Q: The target is CNO-like protein 1 from Choiromyces venosus 120613-1: MSMSISTSSGHHSGHDGMSIVSTSEHHSGHDEMSISSDHPPLPTSGEPTLRDLDTRISHLDTKIYHLDTKINTLQRDLDAKVHGLDGRLIGLRNVLRDRDVQQRDFEAEVRGELTVLHNILDDRGIQQREFEAEVRGELTGLRGEITGLHSKFTGLSDRLDRVLNILERMNP

The starting minibinder is: GRFEEFIEALRRFQREKFEALKKYRRKYIKPKLKELREGDNSPDIVRKVLKAFSELLKLKRRYDREFEELLLILIFLDDDI

Co-folded model of the target and the binder:
């Protein structure tokens, strides 16, 4: 998909405005359509008539109109594709946002349950048993794993938000 | 389109796995915590609860990996992108 489509304005070569077309091809330093036309319909040999030039200008106007139409169509098509992409990324962001809520709920509930277990063990004096160090190590490990789950998910969500922000800036 | 259908499939997957994790906790963790709170605090019950937490986190990691794999499929879905 190309964004480099030029407008038909200005152009080109020679800017062809009427001044371009009216660059008459004839020169002895003299560039005018004044043909000795005191003679009625003495057609000037080899030079275009005013009707010929009018016809060519009309054809150029038609070509310019068609090019402008093509450019506008391409612009519209590009805008539609960008809006479609933006909508798809917003849908993905919403899925990840819902997942973030569920992830936080999971973490809060599991951490709460681990805290209950920890308090039960402390209140009952389980620390005096041979496996206290093992239990404390496993509780610490489980809490670390929960933290790791949260950090990984947050990173993905933040990256998607940055992409959407970039796309919104590109398609104001 | 096909992208929106796959988005809905991701939502169903996430919802179903979230409920599966809740069901696991209801079956294997909460009853054991209640047992410990009500006075049966043998080391064997504590070890079973810790094992259940470890298995829960293995399930969570597996479900997260599966979600990420489905997400990659969505990223490569050729539906006019």
């Amino acid at each position: 998909m190309s964004m480099s489509i030029s407008t038909s304005s200005g152009h080109h070569s020679g800017h062809d405005g009427m001044s371009i077309v009216s660059t008459s091809e004839h020169h002895s330093g003299h560039d005018e359509m004044s043909i000795s036309s005191d003679h009625p319909p003495l057609p000037t040999s080899g030079e275009p008539t005013l009707r010929d030039l009018d016809t060519r200008i009309s054809h150029l106007d038609t070509k310019i109109y068609h090019l402008d139409t093509k450019i506008n169509t391409l612009q519209r098509d590009l805008d539609a594709k960008v809006h479609g992409l933006d909508g798809r990324l917003i849908g993905l962001r919403n899925v990840l946002r819902d997942r973030d809520v569920q992830q936080r709920d999971f973490e809060a509930e599991v951490r709460g349950e681990l805290t209950v277990l920890h308090n039960i063990l402390d209140d009952r004096g389980i620390q005096q048993r041979e496996f206290e160090a093992e239990v404390r190590g496993e509780l610490t490990g489980l809490r670390g794993e929960i933290t790791g789950l949260h950090s990984k998910f947050t990173g993905l969500s933040d990256r998607l938000d940055r992409v959407l922000n970039i796309l919104e800036r590109m398609n104001p | 389109g096909r992208f929106e259908e796959f988005i809905e499939a991701l939502r169903r997957f996430q919802r179903e796995k979230f409920e599966a994790l809740k069901k696991y906790r209801r079956k294997y963790i909460k009853p054991k915590l209640k047992e410990l709170r009500e006075g049966d605090n043998s080391p064997d019950i504590v070890r079973k609860v810790l094992k259940a937490f470890s298995e829960l986190l293995k399930l969570k990691r597996r479900y997260d990996r599966e979600f990420e794999e489905l997400l990659l499929i969505l990223i490569f879905l050729d539906d006019d992108i």

A: All structures and binding effects here are computed predictions, not laboratory measurements.

Q: True or false: the binder edit Ser54→Arg strengthens binding.

A: False; predicted binding is essentially unchanged. In the binder's second helix, serine grazes target Leu142, while arginine forms a salt bridge with target Glu138. The cost of shedding water may offset that attraction. The starting design remains the reference, the best so far, on which each round builds.

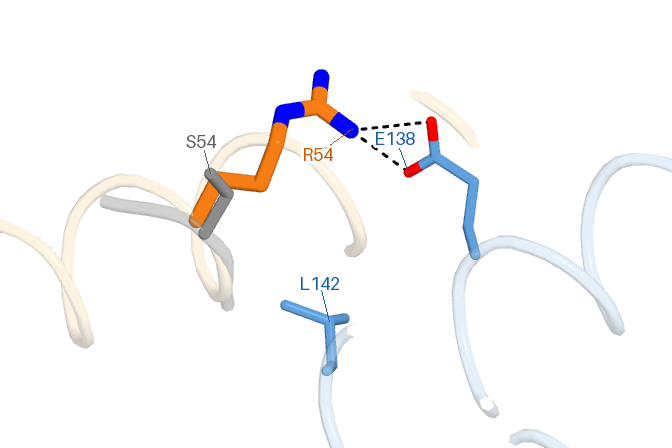
Ser54→Arg near target Glu138 and Leu142, with the old side chain gray, the new one orange and target residues blue. Each close-up shows one of several predicted models, with close polar atoms joined by dashes; only those that persist from model to model count as bonds in the text.

Q: Would the Asn41→Trp variant lose grip on the target?

A: No, its modelled grip stays about the same. Tryptophan at this loop position rests against target Arg124 and Ile126, which asparagine only skims, but the added contact brings no clear benefit. The reference stands.

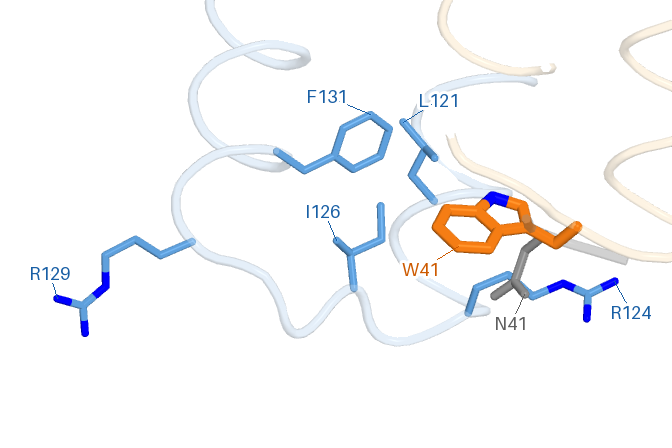
Asn41→Trp near target Arg124 and Ile126.

Q: How does Leu50→Phe fare against the reference?

A: It fares better in the prediction and becomes the reference. In the second helix, leucine contacts target Leu117, Val135 and Leu139. Phenylalanine keeps these and reaches Leu121, Glu138 and Leu142, so the larger ring probably fills this mostly hydrophobic patch more completely.

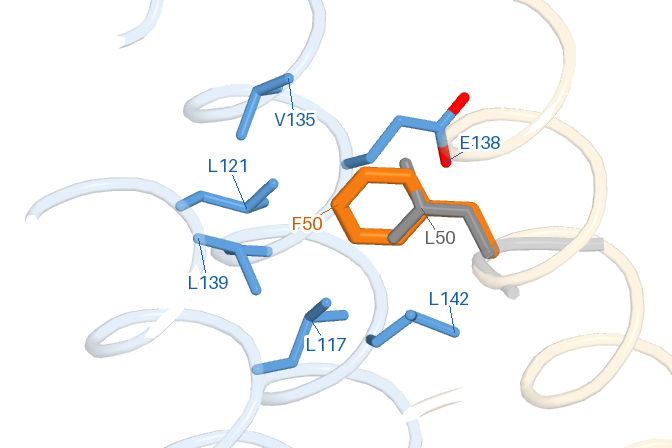
Leu50→Phe among target Leu117, Leu121, Val135, Glu138, Leu139 and Leu142.

Q: Is the Gln14→Met variant a tighter or a looser binder?

A: Neither; expected affinity roughly matches the reference, which stays. In the first helix, glutamine hydrogen-bonds to target Arg99 and Gln102. Methionine lies against both and Asp98, apparently an even trade of hydrogen bonds for packing.

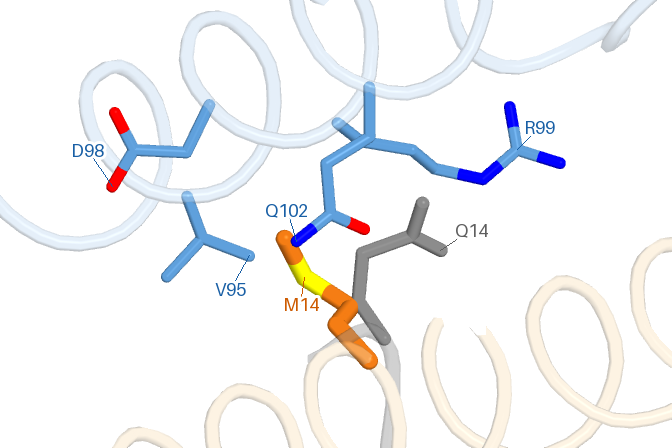
Gln14→Met near target Asp98, Arg99 and Gln102.

Q: Which way does affinity move with Phe50→Leu + Arg61→Ala?

A: Downward, the model predicts, so neither is kept. Leucine loses the ring's contacts with target Leu121, Leu139 and Leu142. Farther along the second helix, alanine gives up the salt bridge to target Glu145. Either loss could be responsible.

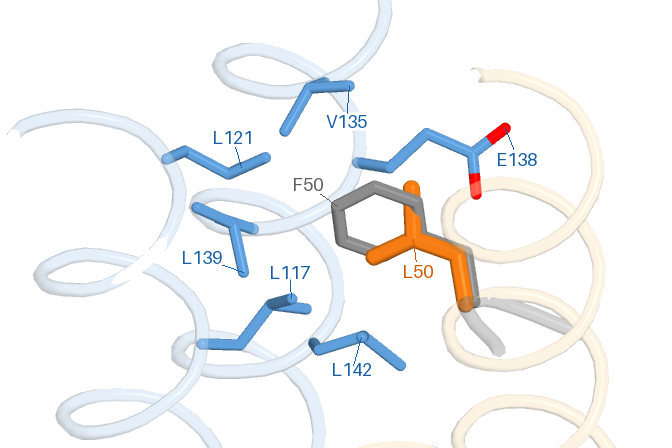
Phe50→Leu near target Leu117, Leu121, Leu139 and Leu142.

Q: True or false: Ile7→Leu + Asp64→Asn strengthens binding.

A: True, predicted binding improves, and both edits join the reference. In the first helix, position 7 stays against target Gly91 and trades Leu92 for Val95. In the second, neutral asparagine relinquishes aspartate's salt bridge to target Arg99, which pairs with binder Glu68 instead. The repacking or the new pairing may help; this round cannot separate them.

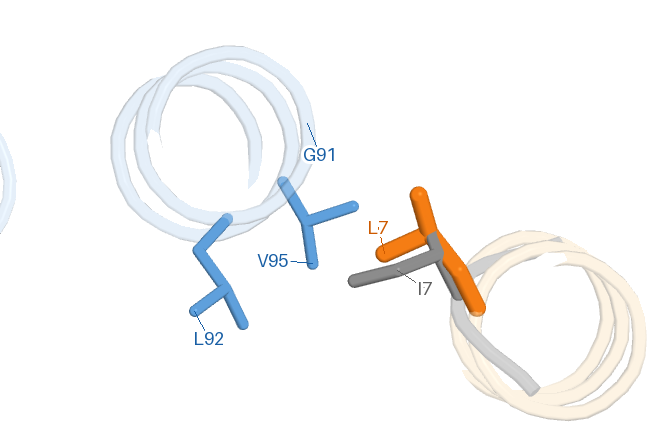
Ile7→Leu near target Gly91, Leu92 and Val95.

Q: Would Gln14→Lys + Phe53→Asn + Glu68→Val loosen the binder's grip?

A: Yes, its predicted grip loosens greatly, and no reliable bound arrangement emerges. In the reference's second helix, Phe53 nestles among target Val110, Leu114, Leu117 and Leu142, a greasy site ill suited to small, polar asparagine. Valine cannot keep Glu68's bridge to target Arg99, and Lys14 would bring positive charge near that arginine. All may contribute, and none is kept.

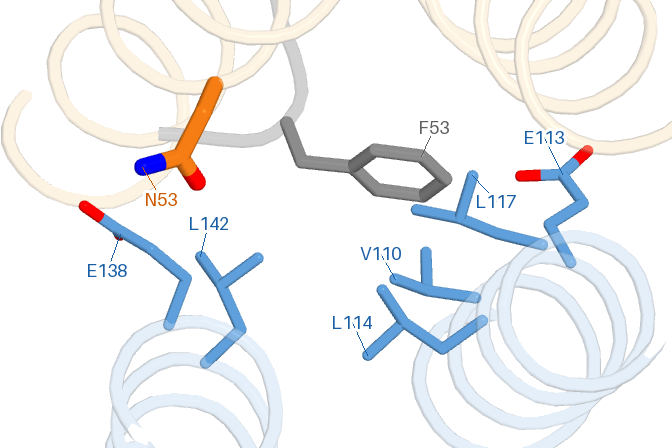
Phe53→Asn, laid onto the earlier design's pose, near target Val110, Leu114, Leu117 and Leu142.

Q: How does Gln14→Met + Asn41→Asp + Ser42→Glu fare?

A: Far worse in the prediction, so the reference holds. The model cannot place this variant with confidence. Previously, binder Asn41 touched target Arg124, while Ser42, opening the second helix, had no steady partner. Met14 alone was tolerated earlier, which casts suspicion on the adjacent new acids or the combination, but the contacts do not explain the collapse.

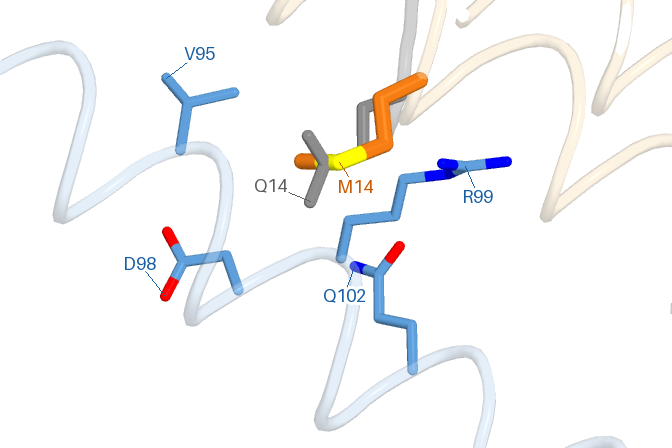
Gln14→Met near target Val95, Asp98, Arg99 and Gln102.

Q: Is Leu57→Thr tighter or looser than the reference?

A: Looser, as modelled, so leucine stays. From the second helix it reaches target Phe106, Leu142, Glu145 and Ile146, whereas threonine retains only Leu142. The shorter, more polar side chain probably leaves this patch underfilled.

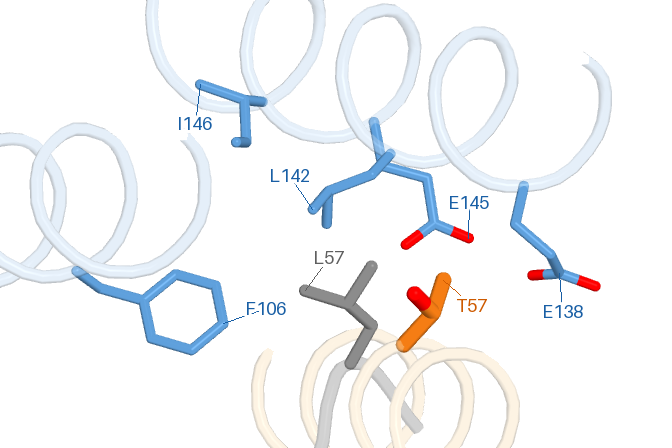
Leu57→Thr near target Phe106, Leu142, Glu145 and Ile146.

Q: Where does affinity go with Phe18→Lys + Asp79→Gly?

A: Essentially nowhere in the prediction, and the reference stands. Lysine in the first helix meets target Gln102 as phenylalanine does. Glycine removes the tail's salt bridge to target Arg88, suggesting that this pairing is dispensable.

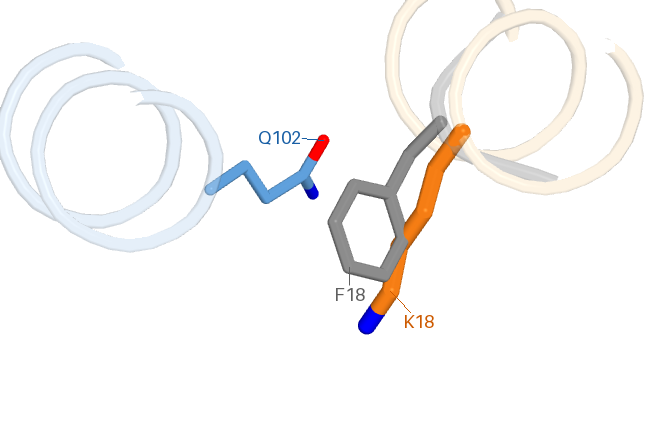
Phe18→Lys beside target Gln102.

Q: True or false: Ile29→Leu strengthens binding.

A: False; computed binding hardly changes, and isoleucine stays. It leans on target Glu113 from the first helix, while leucine only brushes that residue, so the contact seems to matter little.

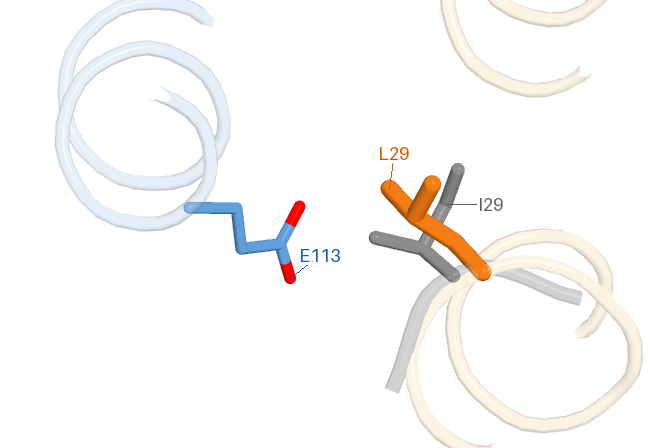
Ile29→Leu beside target Glu113.

Q: Would the Asn64→Asp + Leu74→Ala variant lose grip?

A: Yes, its grip is expected to loosen, and both edits are dropped. Asp64 regains the bridge to target Arg99, while binder Glu68 loses its bonds to target Arg99 and Ser151. Late in the second helix, alanine scarcely reaches target Leu92, which leucine covers. Either the switched pairing or the thinner hydrophobic packing could explain the decline.

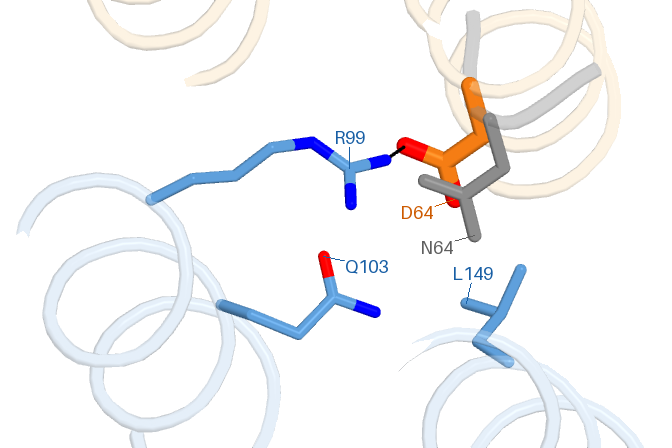
Asn64→Asp near target Arg99, Gln103 and Leu149.

Q: How does Phe18→His compare with the reference?

A: It fares about equally in the model and is not adopted. Either ring sits against target Gln102, as lysine does, suggesting an undemanding position.

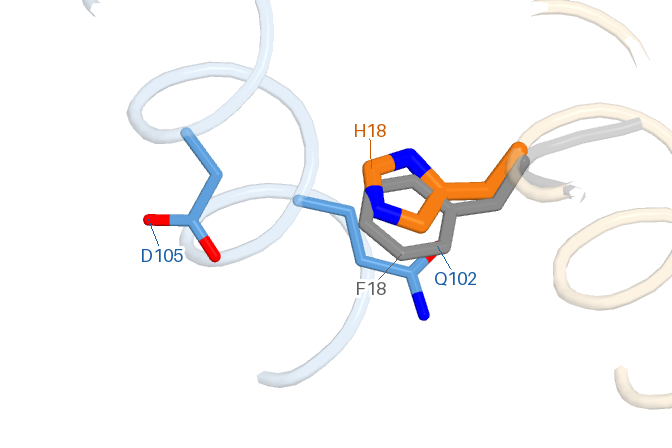
Phe18→His near target Gln102 and Asp105.

Q: Does Ile29→Pro make a tighter or a looser binder?

A: Much looser, by prediction, so the reference is unchanged. No trustworthy complex emerges. Since leucine is tolerated with little contact to target Glu113, losing that contact is an unlikely cause. More probably proline, lacking a backbone hydrogen-bond donor, disrupts the first helix.

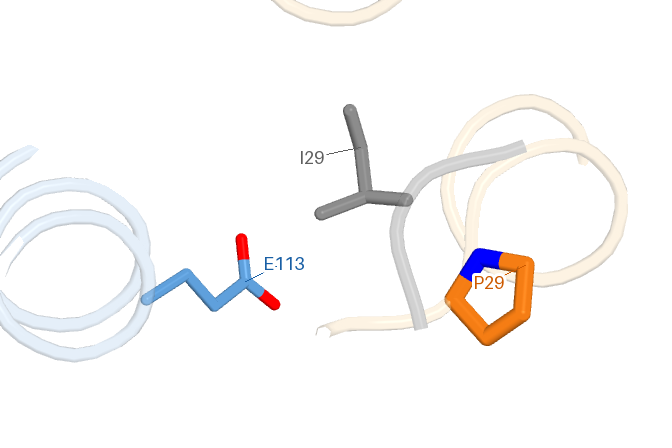
Ile29→Pro, laid onto the earlier design's pose, beside target Glu113.

Q: Which direction does affinity take with Arg11→Asn?

A: Predicted affinity stays about level, and arginine remains. Both side chains touch target Val95 from the first helix, so arginine's length and charge appear unnecessary here.

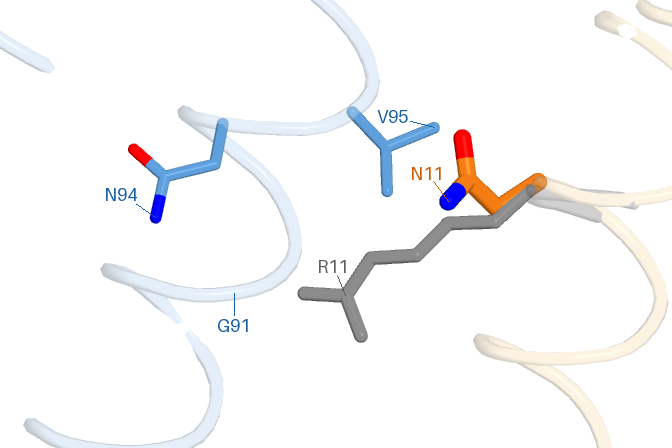
Arg11→Asn near target Gly91, Asn94 and Val95.

Q: True or false: Ser42→Met + Pro43→Glu + Ser54→Arg strengthens binding.

A: True, predicted binding improves, making this the reference. Where serine had no steady partner, Met42 lies against target Leu121 and Arg124. Glu43 keeps proline's contact with target Phe131, and Arg54 bridges to target Glu138. Arg54 alone made little difference earlier, so methionine's added hydrophobic contact is a plausible contributor, but no edit can take sole credit.

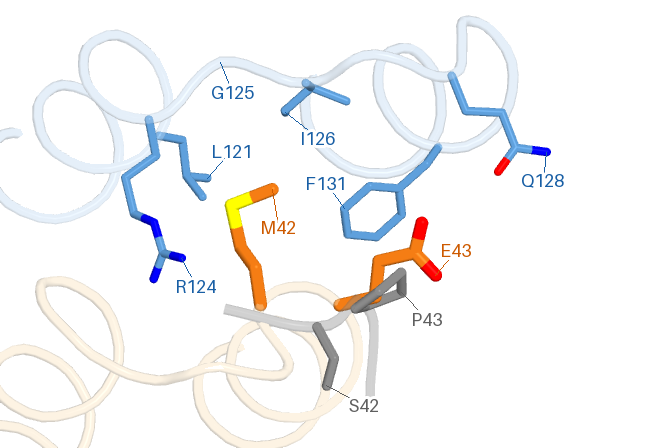
Ser42→Met + Pro43→Glu near target Leu121, Arg124 and Phe131.

Q: Which design is best overall?

A: The one carrying Ile7→Leu + Ser42→Met + Pro43→Glu + Leu50→Phe + Ser54→Arg + Asp64→Asn, predicted to be far better than the start: GRFEEFLEALRRFQREKFEALKKYRRKYIKPKLKELREGDNMEDIVRKVFKAFRELLKLKRRYNREFEELLLILIFLDDDI

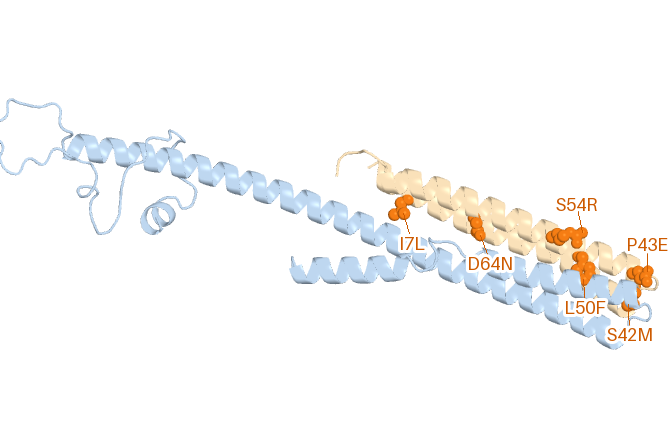
The final complex, with the target pale blue, the binder pale orange and side chains that differ from the start as orange spheres.

Q: What does this target want from a binder?

A: The predictions favor large hydrophobic side chains along the binder's second helix, facing the target's leucine-rich surface. Phe50 and Leu57 have the clearest support; Phe53, Leu74 and Met42, along with Leu7 in the first helix, have support only from combined edits. With the same caveat, they favor binder Arg61 opposite target Glu145, and neutral Asn64 with Glu68 opposite target Arg99.

Binder positions 11, 14 and 18 tolerate some variety, and an extra salt bridge or loop contact need not help. The predictions argue against shrinking the central hydrophobic residues or making them polar, against proline at 29, and, less certainly, against paired acids at 41 and 42.